Designing a nanobody against SoxS

A helical glutamate, flanked in sequence by an arginine and a phenylalanine, marks this site on SoxS, the superoxide response transcriptional regulator of Enterobacterales. Around it, charged side chains mix with leucines and aromatic rings.

Target sequence: MSHQEIINTLTAWIDEHIDQPMNIDVVAKKSGYSKWYLQRMFRTVKRQTLGEYIRQRRLLMAAEALRTTERPIFDIAMDYGYVSQQTFSRVFRREFDRTPTDYRQSA

Starting nanobody (VHH) sequence: EVQLVESGGGLVQTGGSLRLSCTASGSLVFFINLGWYRQVPGTQYELVAGIYLPDRIKYEDSVKGRFTISRDNAKNTLYLQMNSLKPEDTGMYYCAGRIVLRDDLSWGQGTQVTVSS

Folding the sequences together gives this model.
Amino acid sequence: MSHQEIINTLTAWIDEHIDQPMNIDVVAKKSGYSKWYLQRMFRTVKRQTLGEYIRQRRLLMAAEALRTTERPIFDIAMDYGYVSQQTFSRVFRREFDRTPTDYRQSA
Amino acid sequence: EVQLVESGGGLVQTGGSLRLSCTASGSLVFFINLGWYRQVPGTQYELVAGIYLPDRIKYEDSVKGRFTISRDNAKNTLYLQMNSLKPEDTGMYYCAGRIVLRDDLSWGQGTQVTVSS
């Protein structure tokens, strides 16, 4: 399997499990590769760190959850790794120019 | 670093149409906003059309009804369909956007659109 194919498989798995505990240790255990080798492959293929990828995906998936579910905003924030709803809302507003509540309600 | 590459510019007569394409080297889904900008001679860059997540679209007033922005995430491509072109639409058109949790704006190289009388 090429590095491209390995990383594509891992990112697909990450996306399917992004609402669960997710970090380099979890991905290393799933893949059987060392953390160092994973980061090297990830930088080569995606030109960013695995941690950056996970943070980006979590925020985007939280935005999707806001639009596609009725889950409380607090629960969404916790599932995607934020220490509080206040922190989540601040980050979300900075990135999306709207609060999580406003984003959820927009058409 | 994600690269944006524009294509589809050219020379067209007044009333004609062009479709601009912008292809990303990475995944387009990571862009919080993505749009087309133009520089008309003697002016600053101006937003022509933009897409903001999830699917909010904004057009500059002078192109409303004539231009349509869209994207195809599977092809990592942003489009600008330009109809009923006018000489004042002449300019260099750039694809640009910001990736989630990044501070910097990613810009393409630009594609020239020239509308003859």

All structures and binding outcomes here were computed, so experiments might show something different. Numbering is sequential along each chain and follows no antibody scheme.

In the starting design, the binder's CDR3 gripped that glutamate, target E95, through R98 and L101, while V100 lay against target Q56, L59 and L60. In CDR1, F30 rested on target Y53, Q56 and L60, and I32 on target F96. CDR2 reached target R67, F96, Y103 and the target's own R98. Each variant was made from, and compared with, the best design so far, called the working design.

1. I32L, R98Y and V100P: probably a far worse binder, by prediction. Binder I32 had touched target F96, binder R98 had paired with target E95, and the V100 backbone had hydrogen-bonded to target Q56. Tyrosine lacks the charge and proline the backbone NH, but the variant could not be placed reliably, and no swap could be blamed individually.

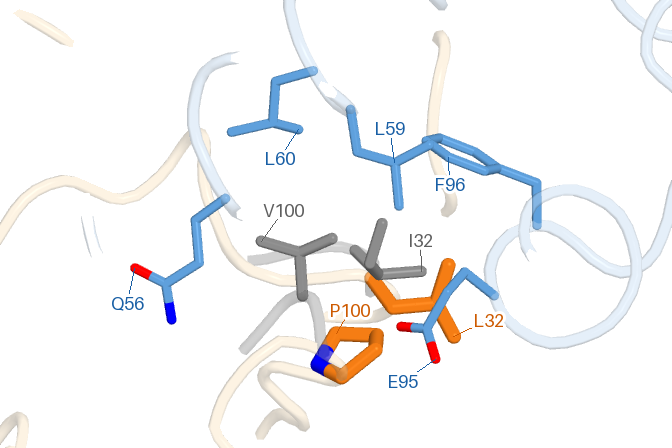
V100P and I32L laid onto the earlier pose near target Q56, E95 and F96, with old side chains gray, new ones orange and target residues blue. The close-ups each come from a single predicted structure, whose polar contacts are dashed; the text counts only contacts that most of the models share.

2. Predicted binding by the R98A variant fell far below that of the working design. The binder's arginine had formed a salt bridge with target E95 and a hydrogen bond to its backbone. Alanine's methyl group can make neither, which may explain why no dependable pose emerged.

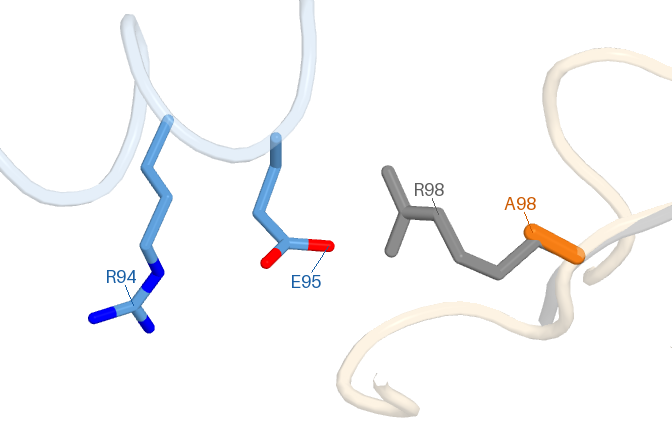
R98A laid onto the earlier pose beside target R94 and E95.

3. According to the structural model, R102H decreased binding. Binder R102 had only grazed target Q56, and the variant's placement was uncertain, so the contacts did not explain the loss.

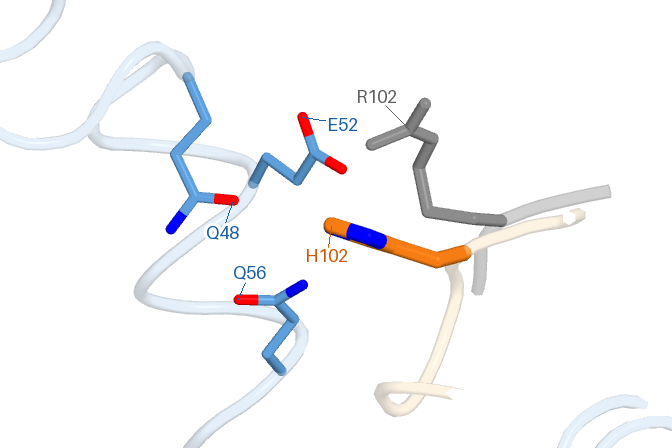
R102H with target Q48, E52 and Q56.

4. L101G: a far worse binder in the prediction. The leucine had nestled against target R55, Q56, L59 and E95, with its backbone hydrogen-bonded to E95. The variant had no convincing pose, plausibly because glycine emptied that space and loosened the loop.

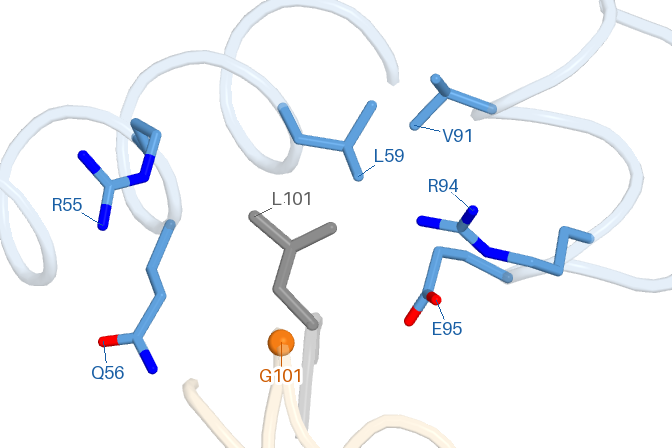
L101G laid onto the earlier pose among target R55, Q56, L59 and E95.

5. Computed binding by the F30L variant surpassed that of the working design, and the swap was carried forward. Leucine kept contact with target Y53 and Q56 but exchanged L60 for R57. Elsewhere, binder S27 gained a hydrogen bond to target K46, and binder R102 a salt bridge with target E52. A smaller side chain that was still nonpolar may have let the loops settle more favorably.

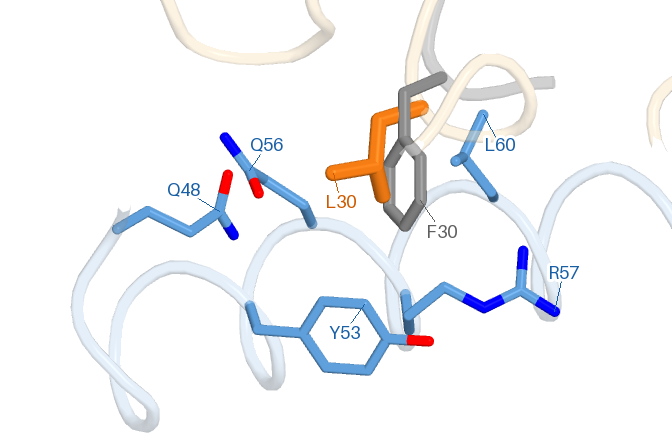
F30L with target Y53, Q56, R57 and L60.

6. In the model, V100I left binding about the same, so valine stayed. Isoleucine preserved the backbone hydrogen bond to target Q56 and the existing packing, and its extra carbon brought it into contact with target F96. Binder I32, however, lost touch with target E95, perhaps offsetting the gain.

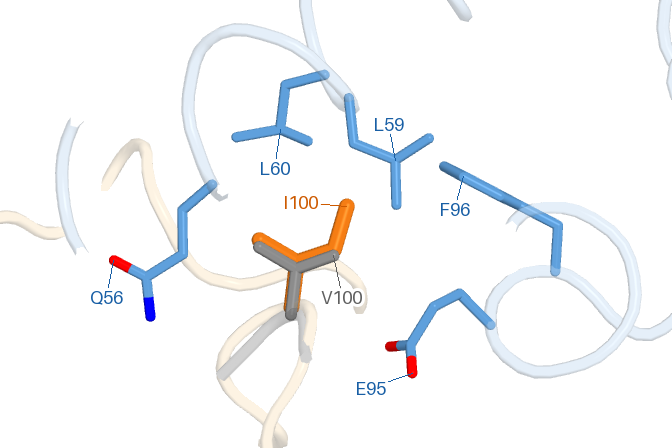
V100I with target Q56, L59, L60, E95 and F96.

7. G26W, P54E and L101H: expected to bind far worse. Binder G26 had brushed target K46, P54 had leaned on target R67 and Y103, and L101 had sat against target R55, Q56, L59 and E95. No trustworthy pose remained. The more polar histidine at 101 was a reasonable suspect, but its effect could not be separated from the added bulk at 26 or the charge at 54.

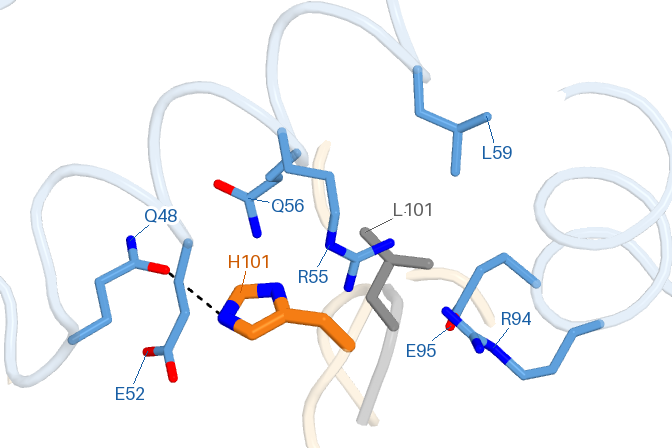
L101H with target R55, Q56, L59 and E95.

8. Modelled binding by the L30T variant trailed that of the working design. Threonine still met target Y53 and Q56 but no longer reached R57. The backbone of binder V29 gained a hydrogen bond to target R57, and binder I32 and L53 met target L60, while binder V100 lost its backbone bond to target Q56. The new contacts apparently did not make up for a shorter, more polar side chain.

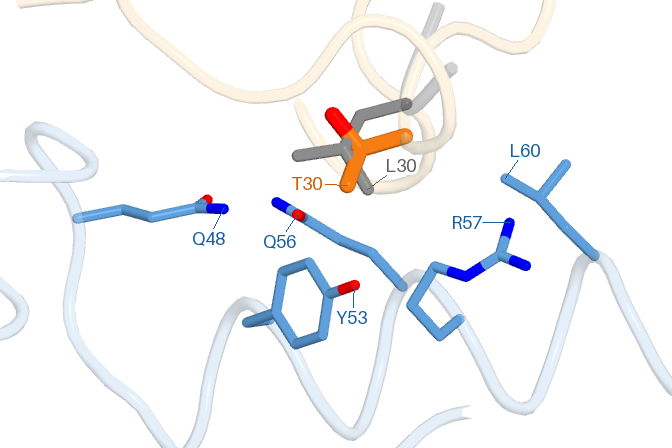
L30T with target Y53, Q56, R57 and L60.

9. According to the model, L101N sharply decreased binding. Leucine's contacts with target R55, Q56, L59 and E95 gave way to an unresolved pose. Asparagine is close to leucine in size but polar, so together with the glycine result this suggested a need for nonpolar bulk. Even charged target residues offer such a partner the carbon stems of their side chains.

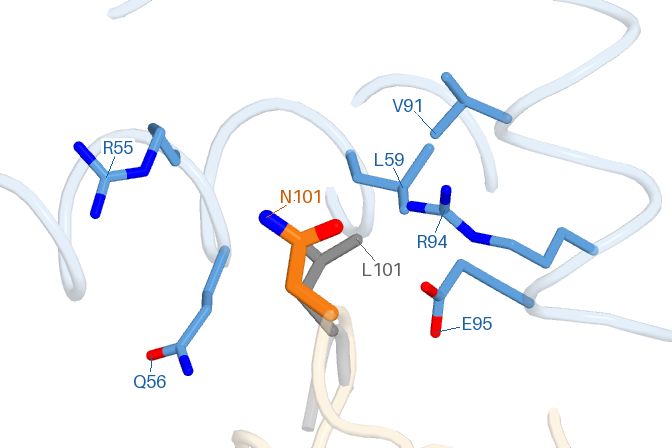
L101N with target R55, Q56, L59 and E95.

10. L53G: probably a better binder, as modelled, and it joined F30L in the working design. Leucine had rested on target F96, whereas glycine made a backbone hydrogen bond to target R98. That arginine also gained a salt bridge with binder D55 and packing from binder R56, while binder P54 moved from target R67 to F96. Hydrogen bonds from binder R98 to the target E95 backbone and from the V100 backbone to target Q56 were lost. Removing the side chain seemed to let CDR2 refit well enough to outweigh those losses.

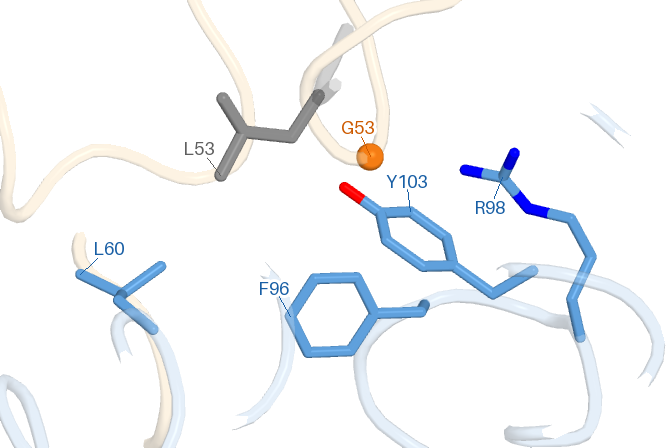
L53G with target L60, F96, R98 and Y103.

11. Predicted binding by the L30N variant fell short of the working design's. Asparagine hydrogen-bonded to target Q56 and R57 and touched L60, in place of leucine's packing against target Y53, Q56 and R57. Polar groups must shed water to bond at an interface, so the new bonds may have been worth less than the nonpolar contact they replaced.

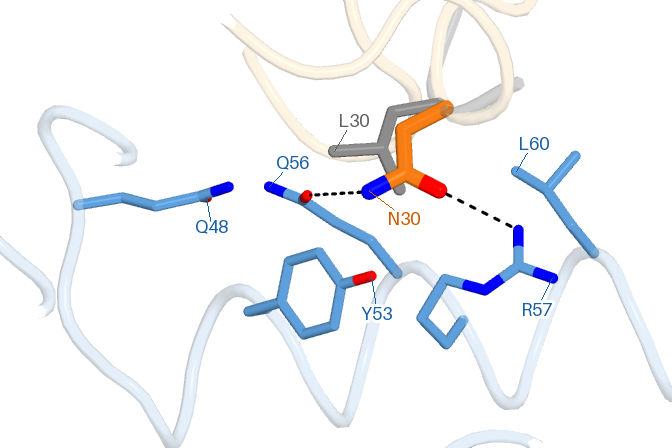
L30N with target Y53, Q56, R57 and L60.

12. The model indicated that V29I left binding essentially unaffected, and valine was retained. Both side chains lay against target R57, so the extra carbon found no new partner.

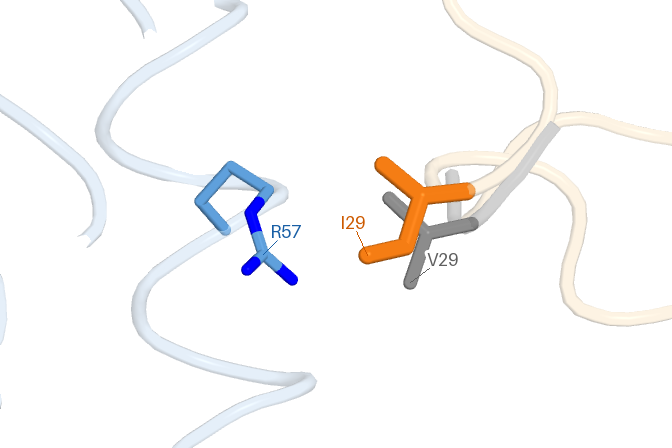
V29I beside target R57.

13. S27G: probably a neutral change, by prediction, and not adopted. Serine's hydrogen bond to target K46 disappeared, and glycine made no lasting contact. That bond presumably contributed little, as is common where water can substitute.

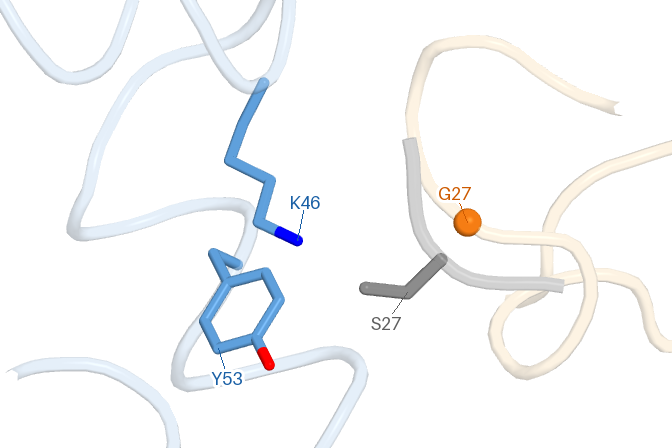
S27G with target K46 and Y53.

14. Computed binding by the variant with V100F, L101F and R102N lagged far behind that of the working design. Binder V100 had fitted against target Q56, L60 and E95, L101 had packed alongside it, and R102 had only skimmed target Q56. No reliable pose was found. Adjacent aromatic rings may have crowded the site, although the lost arginine could also have mattered.

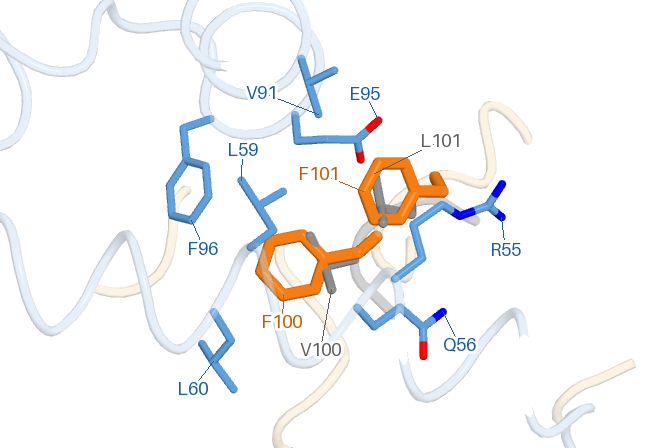
L101F and V100F with target R55, Q56, L59, L60 and E95.

15. According to the structural model, Y52D decreased binding. Tyrosine had scarcely met target R98, and aspartate formed a salt bridge with it. But that arginine lost its bonds to binder G53 and D55, binder I32 left target E95, and binder R56 approached the like charge of target R67. Binder P54 did gain contact with target A63, and V100 recovered its backbone bond to target Q56. The new salt bridge appeared to displace a better arrangement.

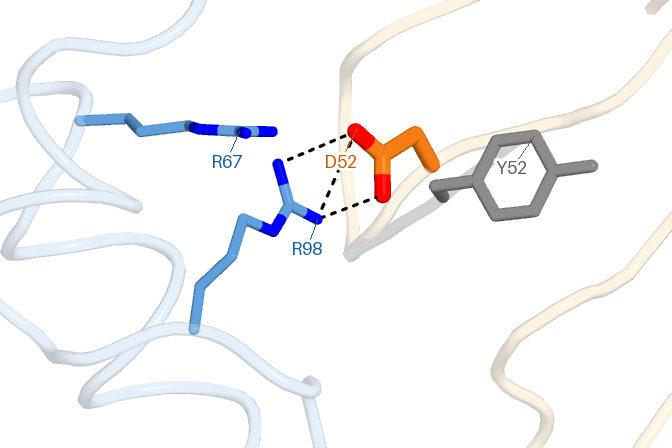
Y52D near target R67 and R98, with the old binder laid onto the new pose.

16. V29I, P54V and V100I: predicted to bind better, and all were kept. Binder I29 only lightly touched target R57 and L60, and V54 held target F96 but gave up Y103. Binder I100 added target L59 and F96 to valine's contacts and restored the backbone bond to target Q56. Binder R102 regained its salt bridge with target E52, while binder I99 left target Q56. V29I and V100I had each been neutral alone, the latter before L53G, and P54V was never tried alone, so the gain could be credited only to the combination.

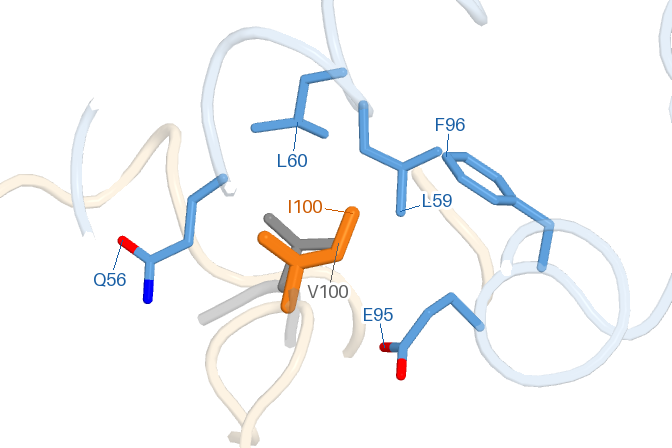
V100I with target Q56, L59, L60, E95 and F96.

That variant was the best overall, differing from the start by V29I, F30L, L53G, P54V and V100I. It was predicted to bind far better than the starting design, with moderate confidence in its modelled interface.

Final sequence: EVQLVESGGGLVQTGGSLRLSCTASGSLILFINLGWYRQVPGTQYELVAGIYGVDRIKYEDSVKGRFTISRDNAKNTLYLQMNSLKPEDTGMYYCAGRIILRDDLSWGQGTQVTVSS

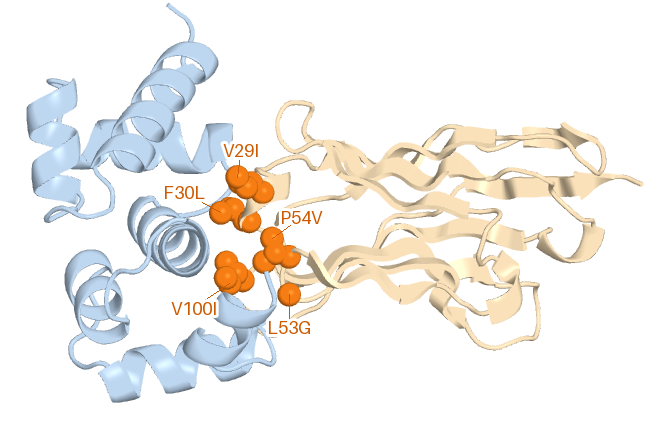
The whole final complex, with the target pale blue, the binder pale orange and the side chains that differ from the start as orange spheres.

The predictions favored a binder anchored through CDR3, with arginine at 98 to pair with target E95 and leucine at 101 against target R55, Q56, L59 and E95. Valine or isoleucine suited binder position 100, over target L59 and L60, and arginine did better than histidine at 102, within reach of target E52. In CDR1, leucine at 30 suited target Y53, Q56 and R57 better than a larger ring or a polar group, while positions 27 and 29 tolerated small changes. In CDR2, the favored arrangement had glycine at 53 and aspartate at 55 engaging target R98, with a small nonpolar residue at 54 on target F96.

The predictions argued against stripping the side chain from binder position 98 or 101, making 30 or 101 polar, or adding a competing acid at 52. Proline at 100 and aromatic rings at 100 or 101 also fared badly, though only in combinations. An added hydrogen bond or salt bridge was no assurance of better predicted binding when it displaced existing contacts.